# Designing a minibinder for a Bacteroidaceae single-stranded DNA-binding protein

The target was a single-stranded DNA-binding protein from Bacteroidaceae.

Target sequence: MKRVNNFEITGNCVADARLHSFSTGKQKATFSVAVNYIYETTQEGEKKSVAEFFNVETWDKNVFDLIKKGAPLVVKGFRKGNLVNDKPYYYIVATSVEAFVPDPKEK

Starting binder: GERFSPAEAERAFAQARRRFEEARSRLRMSAQDRRTLDRYYAAAKRDRGSPMNYMEFFFAIDDLRYLQ

Structure prediction before any mutation:
Amino acid sequence: MKRVNNFEITGNCVADARLHSFSTGKQKATFSVAVNYIYETTQEGEKKSVAEFFNVETWDKNVFDLIKKGAPLVVKGFRKGNLVNDKPYYYIVATSVEAFVPDPKEK
Amino acid sequence: GERFSPAEAERAFAQARRRFEEARSRLRMSAQDRRTLDRYYAAAKRDRGSPMNYMEFFFAIDDLRYLQ
Repeated sequence: MKRVNNFEITGNCVADARLHSFSTGKQKATFSVAVNYIYETTQEGEKKSVAEFFNVETWDKNVFDLIKKGAPLVVKGFRKGNLVNDKPYYYIVATSVEAFVPDPKEK
Repeated sequence: GERFSPAEAERAFAQARRRFEEARSRLRMSAQDRRTLDRYYAAAKRDRGSPMNYMEFFFAIDDLRYLQ
């Protein structure tokens, strides 16, 4: 039986990615993605929303140039954690990062 | 958002110090990797109320161990 630890989010990059270099020649990028949920649209057309924030890392340097402040991204991966003061803190380890492309019918 | 209180920051930094000393004694690191680890530790020490700095430091230790 396979273990399952899958995340998929679509959102906007909060700030340019931070780059981390290691002596093995490997690099990773870390960044945060904001996922907004619209929970109400008033009769006047006002949209009310709440944001969830996800910390993400990727080791795929082919996607580093996509990870810019404001960029719309699709992130797929799995979550890892560490404890600080017995409280869990998480990164999504991205297996893919892609530019978000809206459906052709979406305006 | 949720910063550590002064008491939480003291405990978090005590944890970070133990993790730092353990990593230096157990991991085989190049001089470059030791400097990288030192920079993460210094960031956590500089702003002891920031959970993000501890998070990045602890994950950096894991990365260094994995890359061995």

All structures and binding effects here were computed rather than measured, and could be mistaken.

## The binder's N-terminal loop and helix 3

Round 1 paired F4L with P51I, and relative to the starting design it probably bound about the same. In the binder's opening loop, F4 had rested on the target's V84, while the smaller leucine only grazed V84 and N85. On helix 3, isoleucine sat against the target's Y89 as proline had. Binder E8 lost its salt bridge to target K87, and binder M55 lost touch with target N55, at no evident net cost. Neither replacement was kept.

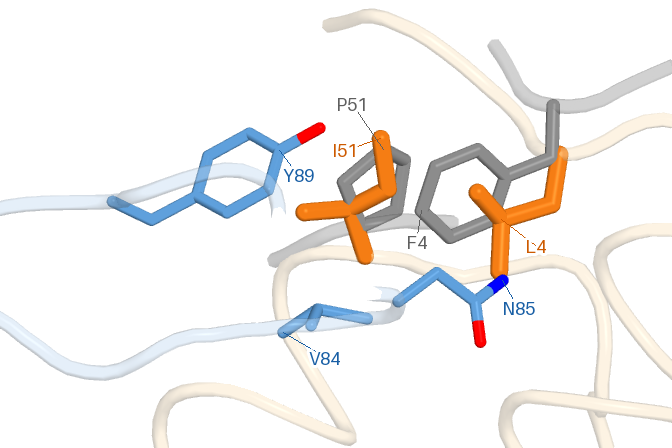
F4L and P51I beside target V84, N85 and Y89, with old side chains in gray, new ones in orange and target residues in blue. Each close-up shows one of several predicted models, with close polar atoms joined by dashes; only those that persist from model to model count as bonds in the text.

In round 2, R11P, M52H and D63I left the binder likely far looser, with no reliable placement on the target. R11 and M52 had been peripheral, but D63 on helix 3 had formed salt bridges with the target's K28 and K80 and lain against F22 and W59. Isoleucine cannot pair with lysines, and proline could also have disrupted helix 1. The starting design remained the current lead.

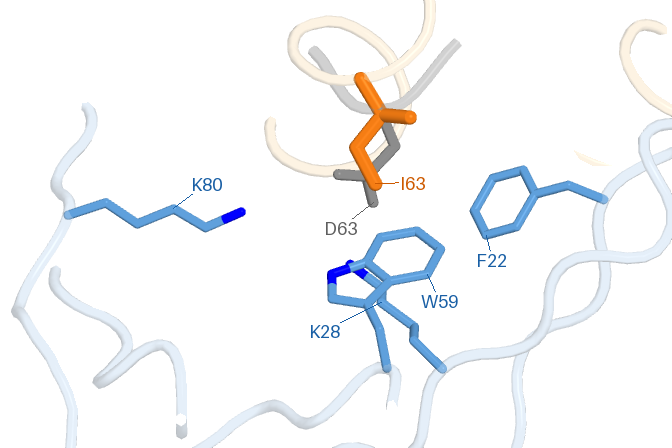
D63I, overlaid on the earlier design's pose, with target F22, K28, W59 and K80.

Introduced alone in round 3, F58Y severely compromised the predicted affinity and was discarded. F58 on helix 3 had packed against the target's N82 and V84, and the variant could not be docked with confidence. Tyrosine adds only a hydroxyl, so I inferred that this spot lacked either room or a hydrogen-bond partner for it.

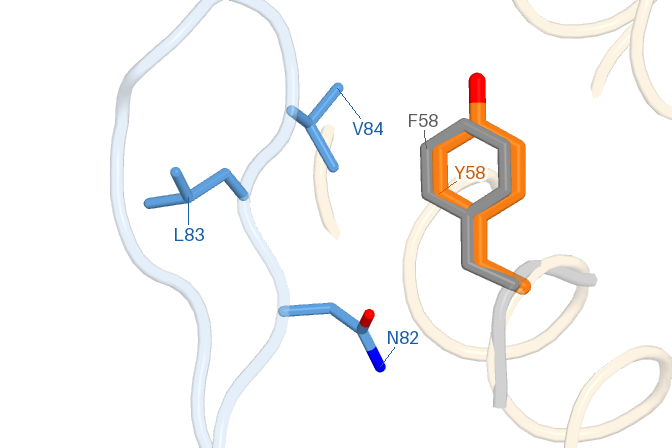
F58Y next to target N82, L83 and V84.

## Helix 1 and the target's N82 to K87 stretch

For E8Y with S30A, in round 4, predicted binding was higher, and this became the current lead. E8 on helix 1 had offered a backbone hydrogen bond to the target's N85 and a salt bridge to K87. Tyrosine kept the former and gave up the latter, but lay against N85 and K87 and hydrogen-bonded to D86 and the backbone of V84 and D86. Binder loop residue 30 only brushed the target's S23 before and after, so the tyrosine's closer fit was the likelier cause, though it was not tested alone. Elsewhere, binder F59 and L67 picked up target Y89 and W59 respectively, while binder Y40 stopped packing on target H20.

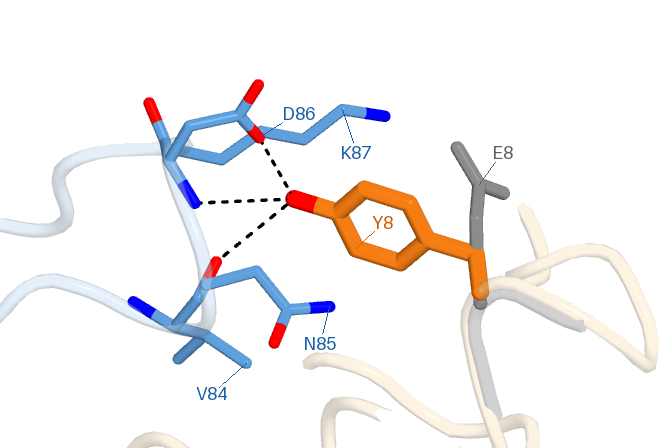
E8Y with target V84, N85, D86 and K87, the old binder overlaid on the new pose.

Round 5 brought F4M, Q15M and D63E, and predicted binding fell steeply, with no trustworthy pose. Q15 on helix 1 had hydrogen-bonded to the backbone of the target's L83 and N85, which methionine's side chain cannot mimic. Glutamate kept the charge at 63 but lengthened its reach, and F4M removed the ring from beside target V84. Any of these might have mattered, and all were dropped.

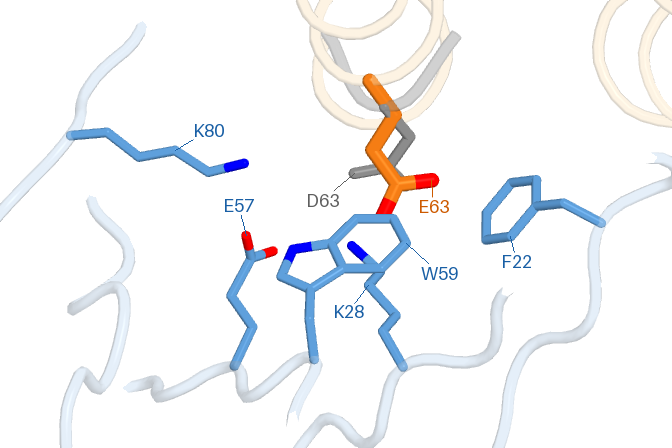
D63E, overlaid on the earlier pose, among target F22, K28, E57, W59 and K80.

Relative to the current lead, round 6's R11S, R19Q and D62N probably bound far worse and were rejected. The helix 1 arginines had only skimmed the target's N85 and N82, while D62 on helix 3 had hydrogen-bonded to N82. Asparagine can hydrogen-bond too, so those contacts did not readily explain why no dependable pose emerged.

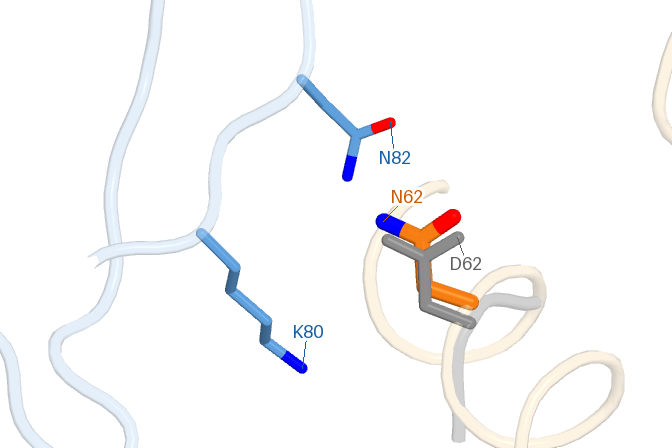
D62N, overlaid on the earlier pose, near target K80 and N82.

In round 7, R11K with F58Y left the binder likely looser, again without a convincing pose, and the current lead stood. Lysine preserved the charge at a position that hardly reached the target's N85. Given round 3, the added hydroxyl near target N82 and V84 was the stronger suspect.

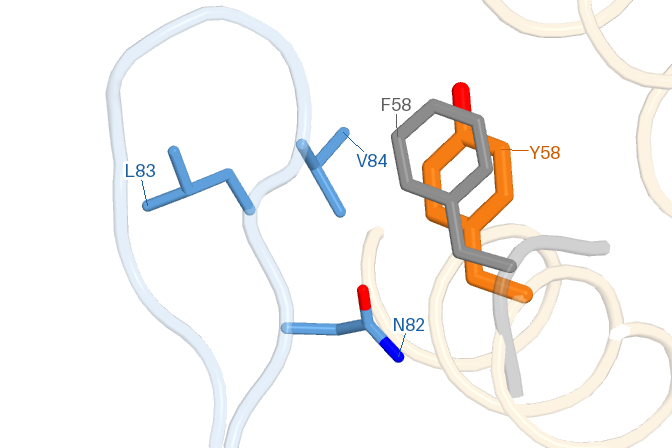
F58Y beside target N82, L83 and V84.

## Around the target's F22 and W59

Introduced alone in round 8, A60F improved the predicted affinity and joined the current lead. Alanine on helix 3 had made no lasting contact, whereas phenylalanine reached the target's F22. The gain plausibly came from covering more of that aromatic side chain, which binder D63 and L67 already touched. Binder Y8 also gained a hydrogen bond to the target's K87 backbone, and Q32 on helix 2 settled against target S23.

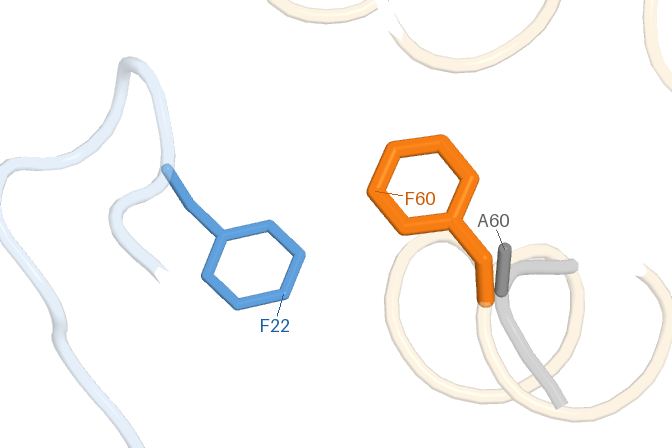
A60F with target F22.

For round 9's R17E, F20L and F57L, modelled binding was higher, and all three were carried forward. None of these positions, 17 and 20 on helix 1 and 57 on helix 3, steadily touched the target before or after. The contacts offered no explanation, although a change in how the binder's helices fitted together was conceivable.

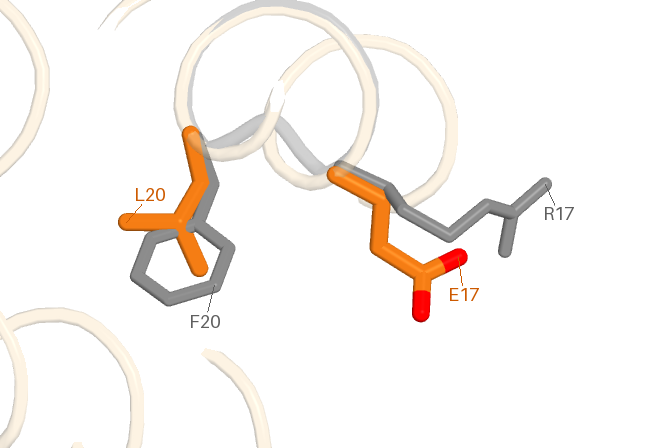
R17E and F20L, with no target residue near enough to be drawn.

With D63E and L67V in round 10, predicted binding went sharply down, and neither was kept. Here the variant still had a pose to inspect. Glutamate held the salt bridge to the target's K28 but lost the one to K80, and stayed near the like-charged E57. Valine retained leucine's contacts with target F22, K26 and W59 and added T24, while binder Q32 and D33 stopped packing on target S23. Aspartate's shorter reach may have suited the two lysines better, though valine could have contributed to the decline.

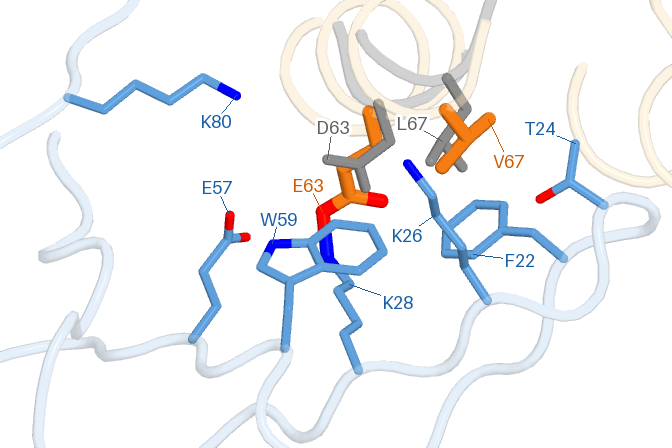
D63E and L67V with target F22, T24, K26, K28, E57, W59 and K80.

Relative to the current lead, round 11's A12Q, E56Q and D63Y probably bound much worse and were set aside, with no credible complex. A12 on helix 1 had only grazed the target's V84 and N85. The other replacements removed the helix 3 charges that had paired with the target's R18 (from E56) and K28 and K80 (from D63), a plausible cost on this basic surface.

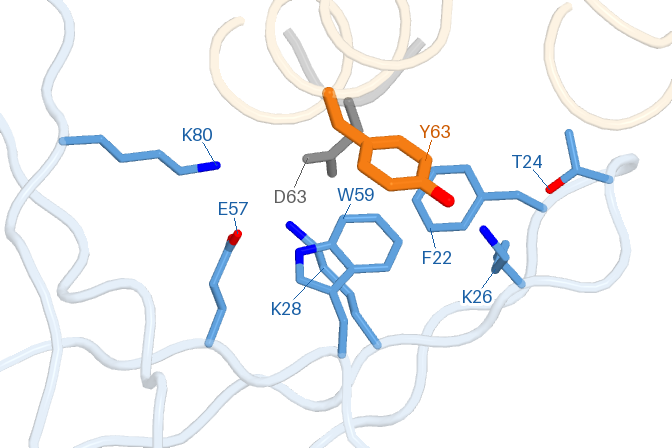
D63Y, overlaid on the earlier pose, near target F22, K28, E57, W59 and K80.

In round 12, A30M, D33T and D63A left the binder likely far looser and its position uncertain, so the current lead held. A30 had been marginal, but D33 on helix 2 had hydrogen-bonded to the target's S23 and its backbone, which the shorter threonine might not manage. Alanine at 63 offered the target's lysines no charge and its aromatic rings little cover.

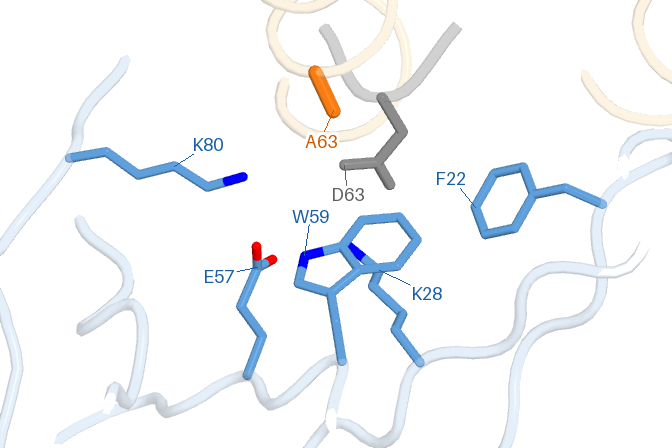
D63A, overlaid on the earlier pose, with target F22, K28, E57, W59 and K80.

## The target's L83 to N85 backbone and its lysine patch

Introduced together in round 13, F4L, Q15K and Q32L badly compromised the predicted affinity, gave no secure pose and were dropped. F4 had by then been packing on the target's V84 and Y89, and Q32 on S23. F4L had seemed tolerable in round 1, which pointed more toward the others. Lysine at 15 can donate hydrogen bonds but, unlike glutamine, cannot accept one from the target's backbone.

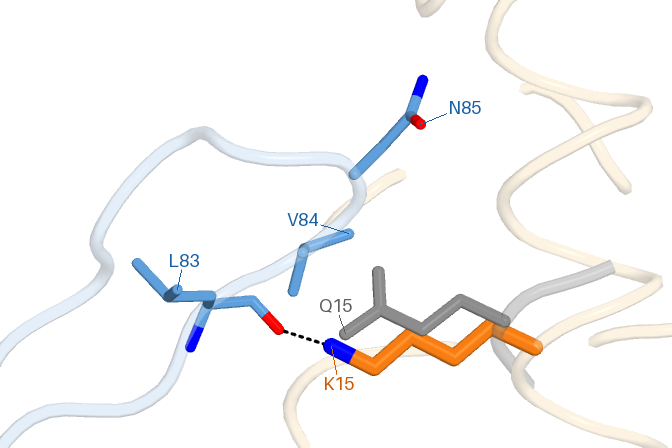
Q15K beside target L83, V84 and N85.

For round 14's Q15L, F58I and L67D, predicted binding was far lower, with no well-defined pose, and none was retained. Leucine removed the amide that had bonded to the target's L83 and N85 backbone, and isoleucine removed the ring against N82 and V84. Aspartate put a charge where L67 had covered the target's F22 and W59. Each was a plausible liability.

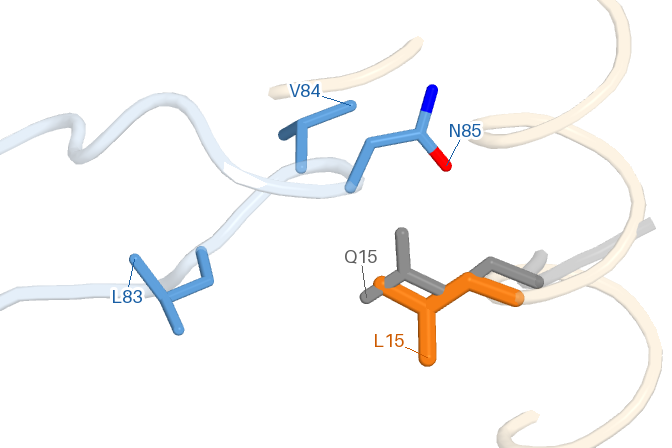
Q15L, overlaid on the earlier pose, with target L83, V84 and N85.

Round 15 combined D33Q, D63N and L67M, and expected binding dropped steeply, leaving the current lead in place. No pose could be trusted. Asparagine nearly matches aspartate in shape, so the result hinted that charge mattered beside the target's K28 and K80. However, the longer glutamine may also have upset the bonds to target S23, and methionine altered the side chain facing F22 and W59.

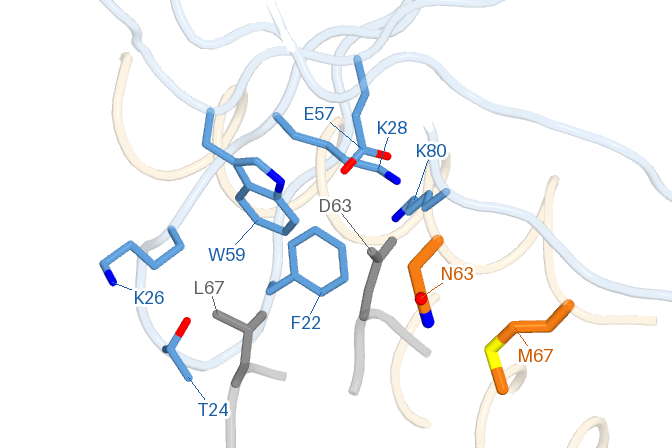
D63N and L67M, overlaid on the earlier pose, near target F22, K26, K28, W59 and K80.

Relative to the current lead, round 16's R11L and Q15I probably bound far worse and were not adopted. The model found no firm placement. Since R11 had scarcely met the target's N85, losing Q15's hydrogen bonds to the L83 and N85 backbone seemed the better explanation.

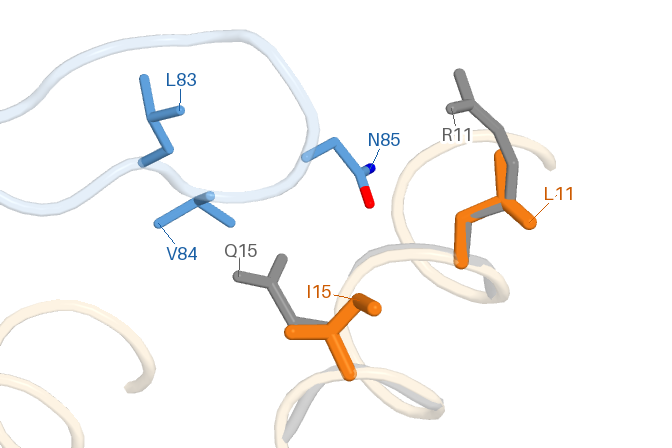
Q15I and R11L, overlaid on the earlier pose, by target L83, V84 and N85.

In round 17, D63H with L67M left the binder likely much looser, without a reliable pose, and both were discarded. Methionine remained hydrophobic, as leucine had been against the target's F22 and W59. Histidine, bulkier than aspartate and lacking its negative charge, looked the poorer match beside target K28 and K80.

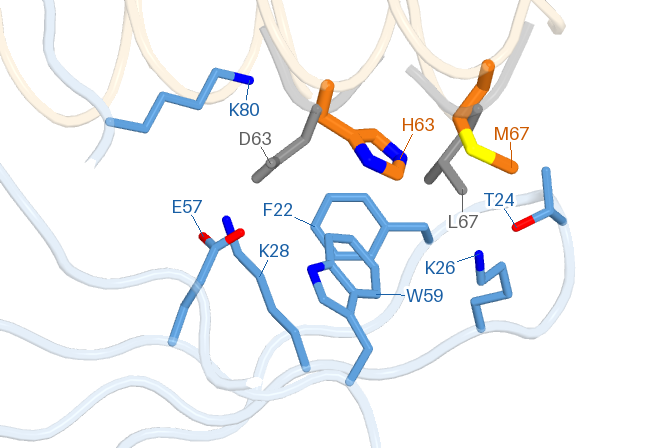
D63H and L67M with target F22, K26, K28, W59 and K80.

## The whole interface

The best design was the one from round 9, carrying E8Y, R17E, F20L, S30A, F57L and A60F. It was predicted to bind far better than the start, with a confidently modelled interface.

Final binder: GERFSPAYAERAFAQAERRLEEARSRLRMAAQDRRTLDRYYAAAKRDRGSPMNYMELFFFIDDLRYLQ

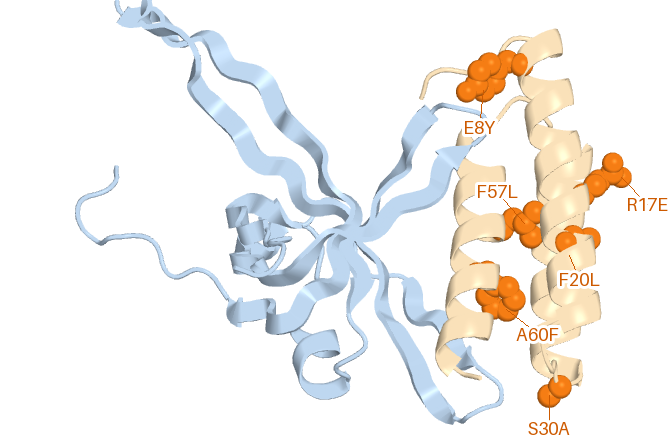
The final complex, with the target in pale blue, the binder in pale orange and side chains that differ from the start as orange spheres.

The predictions favored aromatic side chains on the binder's helix 3: F58 against the target's N82 and V84, F59 across K80 to N82 and Y89 to Y91, and F60 on F22, with hydrophobic L67 covering F22 and W59. On helix 1, they favored tyrosine at 8 along the target's V84 to K87 turn and glutamine at 15 to hydrogen-bond to its backbone. The preferred design also kept acidic side chains, with D63 between the target's K28 and K80, E56 at R18, D33 at S23 and D62 at N82.

The clearest thing to avoid was tyrosine at 58. Every variant that replaced Q15 or D63 was also predicted to bind far worse, although each carried other replacements. On that evidence, the predictions favored keeping the amide at 15 and the short acid at 63, and adding aromatic contact where a small side chain fell short of the target, as at 60.